Side-chain changes in a nanobody directed at a SnoaL-like domain-containing protein

The nanobody covers a surface of a SnoaL-like domain-containing protein where strands, helices and a proline-containing loop bring aromatic and charged side chains together. All structures here are computed rather than measured, as is every verdict on whether a change strengthens binding, weakens it or leaves it alone.

Target sequence: MTTQTQTMTTKEVADKLVGLCREGKFKEATESLYSDEIVSMEAGAPPGGSREAKGLKAVKEKGEWWEANHEVHSATVEGPLVAGSHFACTFKLDVTFKPQNRRFVMEEVAVYKVVDGKVVYEEFFYNM

Starting nanobody: QVQLQESGGGLVQAGGSLRLSCAGSGRFSGNFILAWFRQAPGKEREFVSSILWSDDDAVYRDSVKGRFTIARDNAANAVYLQMNSLKPEDTAVYYCAALDIKFPQEYWGQGTQVTVSS

Predicted structure:
């Protein structure tokens, strides 16, 4: 007897992602909502590197480094704005960058694509 | 790869001044924090000052506030540390660092010796 897995709509994925992020639960959002085939695109690249991270392992490693090196004091997330299989939101994160004990506000626009109830693409836009 | 090259260290009498410079071989990213650290003999390396490469927002350790000034020069791809009213306790090797807030990249200079005599 086979149980059919329920597939979330794009709006349901968007609402869950935004809700988790408002609570600072970024790792949980990645683990529960992202496809193994996720592609993540940053606004800039490290010297000698790429804006792109392919696959869930790479995206998780990037997020784990970020969370290990930042303390999140608050997260403001505007949206989601949903259209078809895509949604967008903004992040305004009040953080401390731990290596420098330096507090500042990060502001970004994020755009996501959803296929079969999972995020398959994310792109972040921020000042360089 | 970014290489950092410090200069301006030396021997100076207490109450004197020095200006440290740190030049980057590659363009600094807007995601970088440019920082000065120092390490005295037998002590752990400690934070001195930092500045966001994207603007002039600077931070200082309490013991140097009012005496030290960090500045960036985007055109020269460089950061400076003006050190005034130097005390013997400021004696250390001073290191320049560029730390990325988005990626696990950090770059360090080789250090420049600052010695403040009584």
């Amino acid at each position: 007897m086979t149980t059919q897995t329920q597939t979330m709509t794009t709006k349901e994925v968007a609402d869950k992602l935004v809700g988790l992020c408002r609570e600072g639960k970024f790792k949980e959002a990645t683990e529960s909502l992202y496809s193994d085939e996720i592609v993540s695109m940053e606004a800039g690249a490290p010297p000698g590197g790429s804006r792109e991270a392919k696959g869930l392992k790479a995206v998780k490693e990037k997020g784990e480094w970020w969370e290990a090196n930042h303390e999140v004091h608050s997260a403001t997330v505007e949206g989601p704005l949903v259209a078809g299989s895509h949604f967008a939101c903004t992040f305004k994160l009040d953080v401390t960058f731990k290596p420098q004990n330096r507090r500042f506000v990060m502001e970004e626009v994020a755009v996501y694509k959803v296929v079969d109830g999972k995020v398959v693409y994310e792109e972040f836009f921020y000042n360089m | 790869q970014v290489q950092l090259q410090e200069s301006g260290g030396g021997l100076v009498q207490a109450g004197g001044s020095l200006r440290l410079s740190c030049a980057g071989s590659g363009r600094f990213s807007g995601n970088f924090i440019l920082a000065w650290f120092r390490q005295a003999p037998g002590k752990e390396r400690e934070f001195v000052s930092s500045i966001l490469w994207s603007d002039d927002d600077a931070v200082y350790r309490d013991s140097v506030k009012g005496r030290f000034t960090i500045a960036r020069d985007n055109a020269a791809n460089a950061v400076y540390l003006q050190m005034n009213s130097l005390k013997p306790e400021d004696t250390a090797v001073y290191y320049c660092a560029a730390l990325d807030i988005k990626f696990p990249q950090e770059y360090w200079g080789q250090g420049t010796q600052v010695t403040v005599s009584s």

Residues are numbered sequentially along each chain, not by an antibody scheme. Initially, the binder's CDR2 loop gathers around target Arg102, while CDR3 reaches from target Phe97 and Phe104 to Pro46 and Pro47. Each step modifies the incumbent, the best design so far, and its changes are carried forward only if the model improves.

1. Asn31Leu + Pro104Lys leaves predicted binding about unchanged, and the starting design remains the incumbent. In CDR1, leucine rests against target Tyr126, which asparagine only grazes, while the CDR3 lysine keeps proline's contact with target Trp65. The added packing brings no net benefit in this pairing.

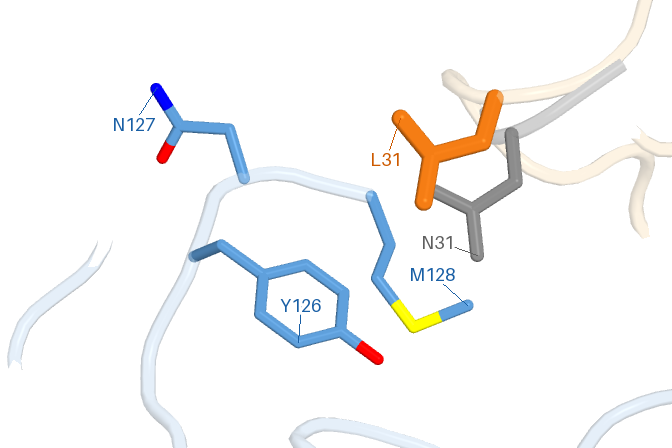
Asn31Leu is shown with the old side chain in gray, the new one in orange, and target Tyr126, Asn127 and Met128 in blue. Here and below, any dashes link polar atoms that lie close in one sampled model; some don't hold up in repeat predictions, and the text doesn't count them.

2. With Ser50Thr + Tyr107Arg, the calculation is essentially indifferent. The CDR2 threonine keeps a hydrogen bond to target Arg102 but drops the one to Gln100, and the CDR3 arginine gives up tyrosine's contact with target Pro47. Gains elsewhere may compensate: binder Leu52 meets target Phe104, and binder Lys102 forms a salt bridge with target Glu42.

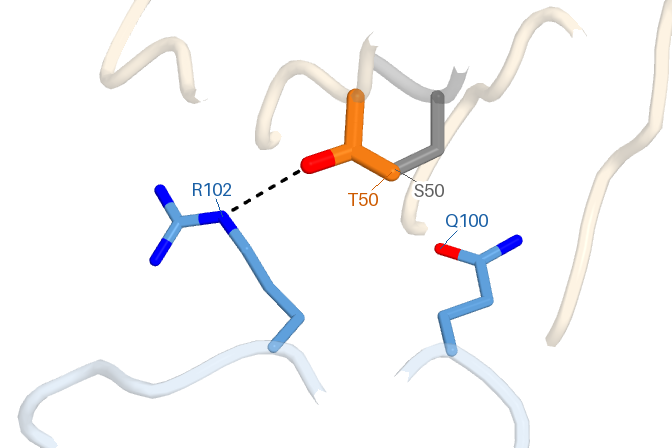
Ser50Thr is shown with target Gln100 and Arg102.

3. Leu99Ile is predicted to boost binding and enters the incumbent. This CDR3 residue still lies against target Gln100 and now also reaches Phe97. Moving the branch nearer the backbone probably fits the same hydrophobic bulk better against the aromatic ring.

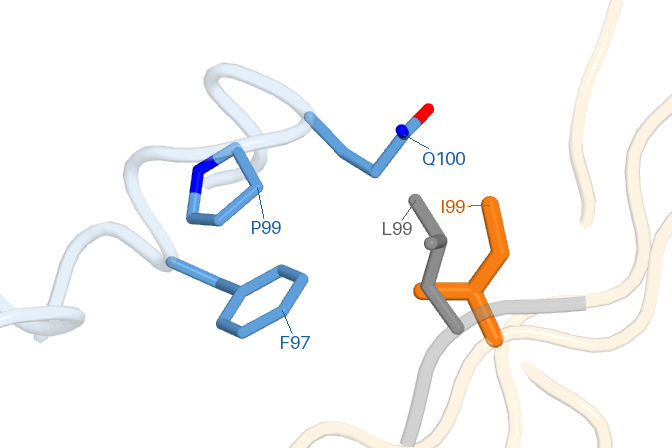
Leu99Ile is shown with target Phe97, Pro99 and Gln100.

4. Lys102Tyr + Phe103Val is disfavored by the calculation. Tyrosine preserves CDR3's packing against target Met106 and Tyr126 but cannot replace the salt bridge to Glu108, and the smaller valine retains target Glu42 while losing Pro46. Either loss could be responsible, and contacts gained elsewhere do not make up the difference.

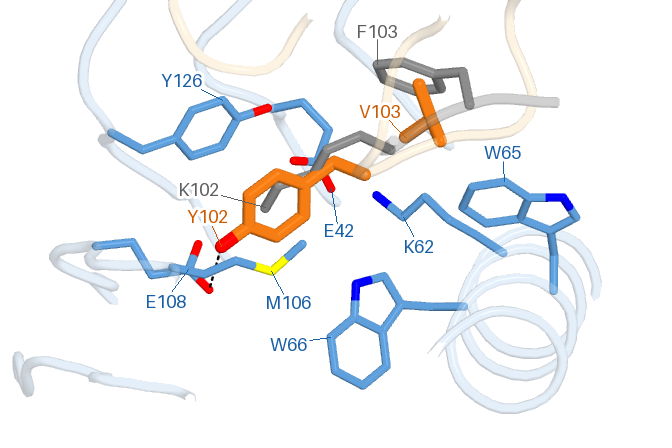
Lys102Tyr + Phe103Val is shown amid target residues including Glu42, Met106, Glu108 and Tyr126.

5. With Ile101Thr, the modelled interface improves, giving a new incumbent. In CDR3, threonine keeps the backbone hydrogen bond to target His70 and the contacts with Phe97 and Phe104, but leaves Met106. Meanwhile binder Ser29 settles against target Tyr126 and Met128, and binder Gly30 gains a hydrogen bond, backbone to backbone, with target Asn127. The benefit may therefore arise indirectly, through the seating of CDR1.

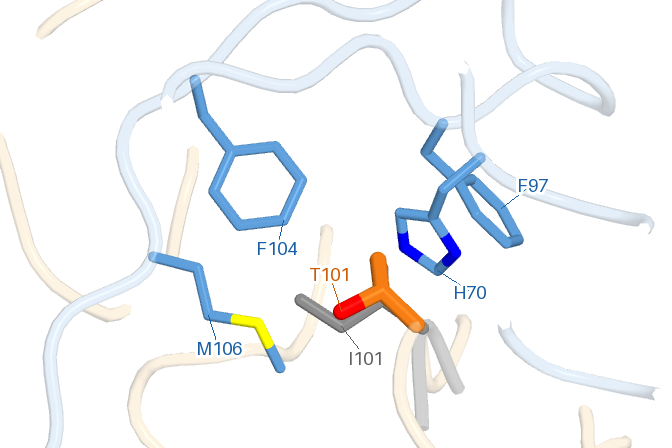
Ile101Thr is shown with target His70, Phe97, Phe104 and Met106.

6. Asp57Phe + Thr101Ser + Tyr107Lys is predicted to diminish binding greatly. In CDR2, phenylalanine merely leans on target Arg102, where aspartate supplies a salt bridge and a backbone hydrogen bond. Serine loses target Phe104, and CDR1 loses its bond to target Asn127, although the new lysine contacts target Pro47 more fully. The missing charge pair is a plausible cause, but it is not isolated here.

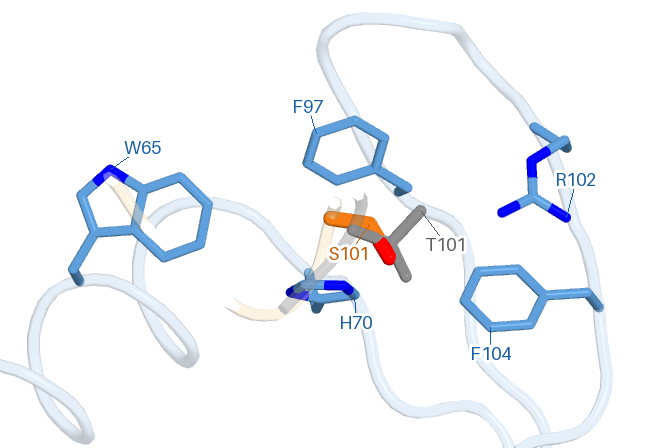
Thr101Ser is shown with target Trp65, His70, Phe97, Arg102 and Phe104.

7. After Asp57Gly + Thr101Val, predicted binding is reduced. Glycine retains the backbone hydrogen bond to target Arg102 but has no charge to offer it. Valine reproduces threonine's local contacts, yet the CDR1 contacts acquired in step 5 disappear. The loss of the carboxylate, the hydroxyl or both may matter.

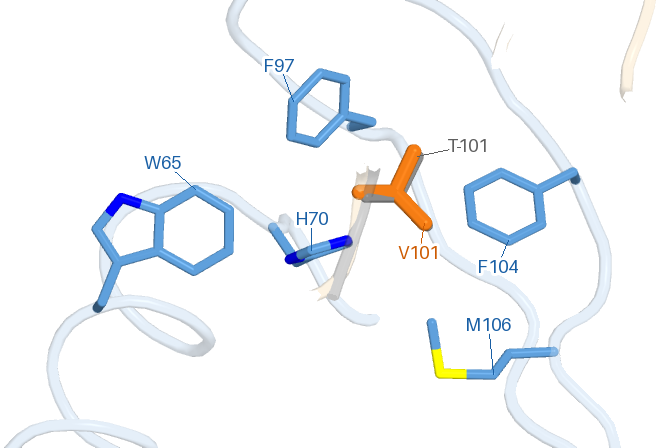
Thr101Val is shown with target Trp65, His70, Phe97, Phe104 and Met106.

8. The Ser29Arg variant is predicted to bind more weakly. Arginine stays on target Met128 and hydrogen-bonds to the backbone of Ala45, but leaves Tyr126. Binder Gly30 also loses its bond to target Asn127, and binder Lys102 its salt bridge to target Glu42, suggesting that the long side chain disturbs more than it adds.

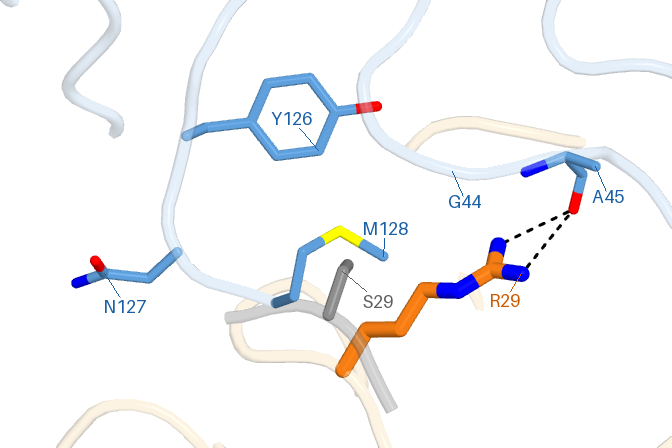
Ser29Arg is shown with target Gly44, Ala45, Tyr126, Asn127 and Met128.

9. Under Leu52Tyr + Lys102Asn, the modelled interface deteriorates. Tyrosine holds target Phe104 but loses Arg102. Asparagine hydrogen-bonds to target Tyr126 while forfeiting the salt bridges to Glu42 and Glu108. As in step 4, this acidic patch seems to prefer a positive partner, though neither step changes the lysine alone.

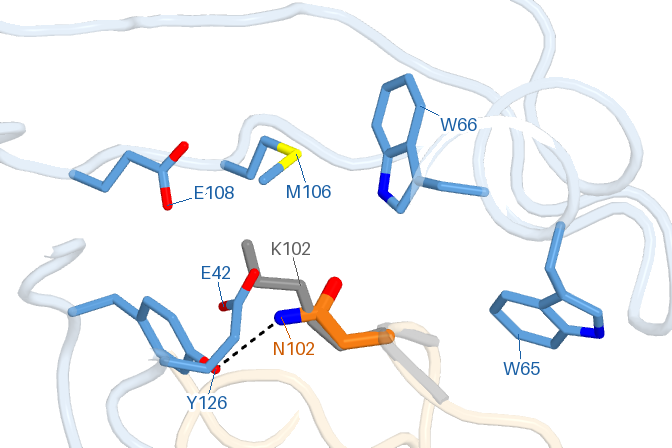
Lys102Asn is shown amid target residues including Glu42, Glu108 and Tyr126.

10. Ile33Lys is strongly disfavored by the calculation. The CDR1 isoleucine nestles against target Phe97, Gln100 and Arg102, whereas the lysine variant cannot be placed reliably on the target, so its contacts are unknown. Burying a positive charge beside an arginine would plausibly be costly.

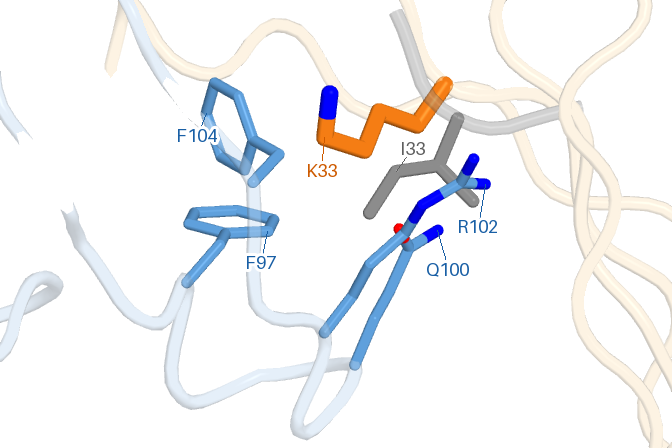
Ile33Lys is shown with target Phe97, Gln100, Arg102 and Phe104.

11. Pro104Leu sharply reduces predicted binding. Proline sits against target Trp65, but leucine lies against target Asn69 and Phe97 instead, and binder Thr101 loses its backbone bond to target His70. Since lysine keeps the tryptophan contact and is tolerated in step 1, the likely problem is a shift of CDR3 rather than the absence of proline itself.

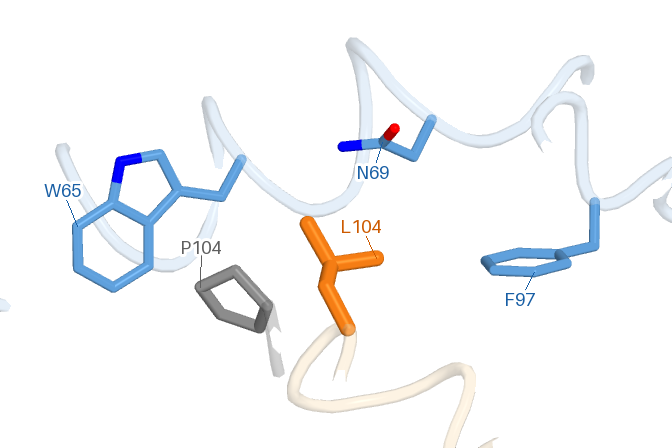
Pro104Leu is shown with target Trp65, Asn69 and Phe97.

12. Asn31Phe + Leu34Met + Glu106Ser is favored by the calculation, and all three changes are kept. Where asparagine only brushes the surface, phenylalanine packs against target Met106, Glu107 and Tyr126. Binder positions 34 and 106 make no persistent target contact before or after. The broad aromatic ring is thus the likeliest contributor, although the other changes could act indirectly.

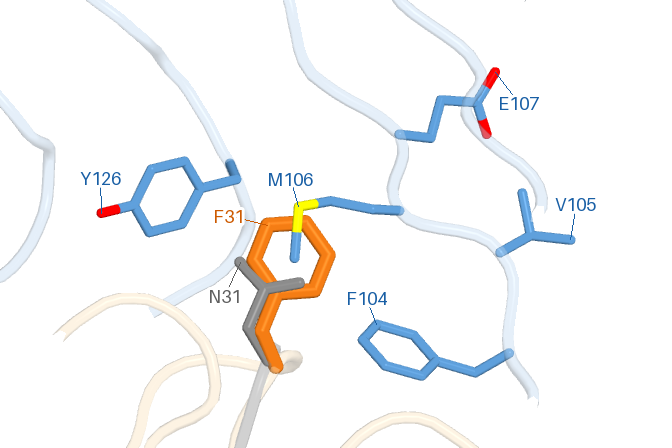
Asn31Phe is shown with target Phe104, Val105, Met106, Glu107 and Tyr126.

13. With Ser50Trp, the modelled interface deteriorates severely. Serine is only lightly in touch with target Arg102 in this incumbent. Tryptophan presses against that arginine, while binder Leu52 loses contact with it. Given the tolerance of threonine in step 2, the indole probably crowds a site suited to small residues.

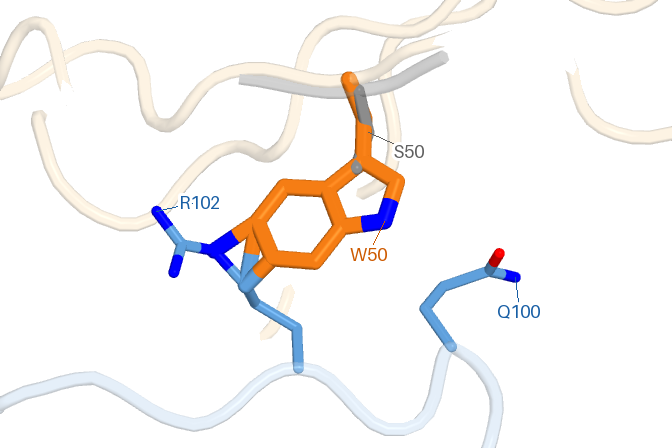
Ser50Trp is shown with target Gln100 and Arg102.

14. Thr101Ile is predicted to diminish binding substantially. The restored isoleucine still meets target Phe97 and Phe104, but the backbone bond to target His70 is lost, as is binder Phe103's contact with target Ala45. Isoleucine supports that bond in the starting design, so its fit apparently depends on the surrounding changes.

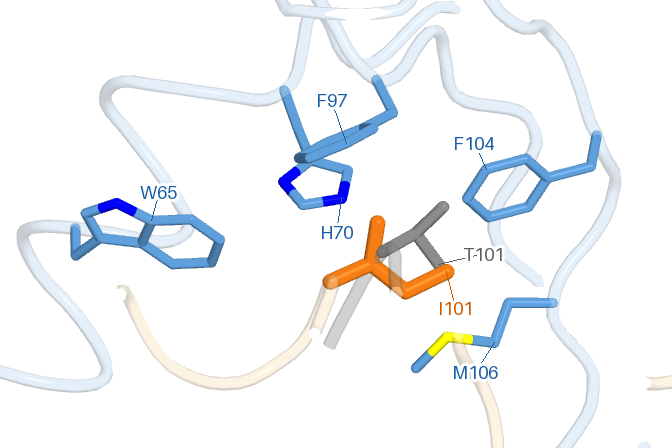
Thr101Ile is shown with target Trp65, His70, Phe97, Phe104 and Met106.

15. The Gly30Ala + Leu52Phe variant is predicted to bind more tightly and becomes the incumbent. Alanine preserves the backbone bond to target Asn127 and adds packing there, while phenylalanine keeps leucine's contacts with target Arg102 and Phe104. Gln1 of the binder's framework gains hydrogen bonds to the backbone of target Pro46, Gly48 and Gly49. These gains appear to outweigh binder Ser29 leaving target Tyr126 and binder Ile33 leaving target Phe97, but neither change can be credited alone.

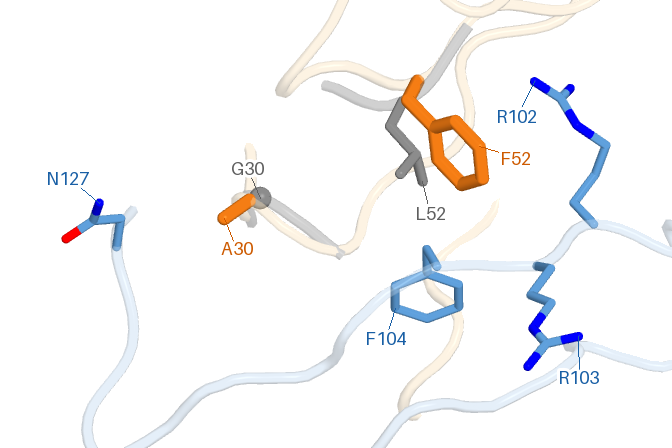
Gly30Ala + Leu52Phe is shown with target Arg102, Arg103, Phe104 and Asn127.

The best design overall carries Gly30Ala + Asn31Phe + Leu34Met + Leu52Phe + Leu99Ile + Ile101Thr + Glu106Ser. Its interface is modelled with confidence, and it is predicted to bind far more tightly than the starting nanobody.

Final nanobody: QVQLQESGGGLVQAGGSLRLSCAGSGRFSAFFIMAWFRQAPGKEREFVSSIFWSDDDAVYRDSVKGRFTIARDNAANAVYLQMNSLKPEDTAVYYCAAIDTKFPQSYWGQGTQVTVSS

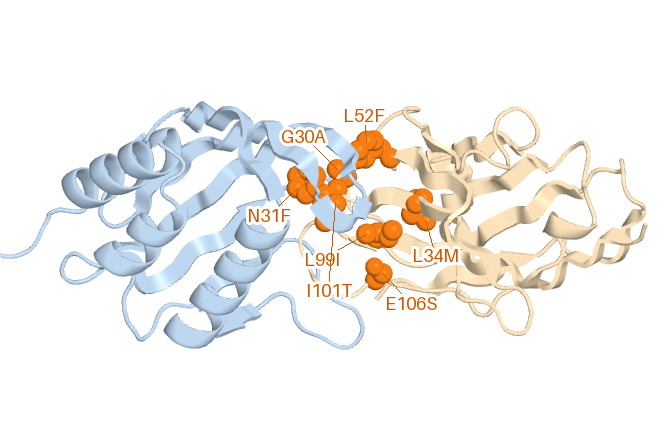
The final complex is shown with the target in pale blue, the binder in pale orange and the side chains that differ from the start as orange spheres.

Against this target, the predictions favor a CDR3 with isoleucine at 99 and threonine at 101 beside target Phe97, an intact backbone bond to target His70, and a residue at 104, such as proline, that stays on target Trp65. Combined changes also suggest keeping two charged anchors: binder Asp57 against target Arg102, and binder Lys102 against target Glu42 and Glu108.

In CDR1 and CDR2, the favored pattern has small residues at 29, 30 and 50, a hydrophobic one at 33 and, on evidence from combinations only, phenylalanines at 31 and 52. The predictions argue against arginine at binder position 29, lysine at 33, tryptophan at 50, leucine at 104 and a return to isoleucine at 101. More generally, they favor added packing that leaves the salt bridges and backbone hydrogen bonds in place.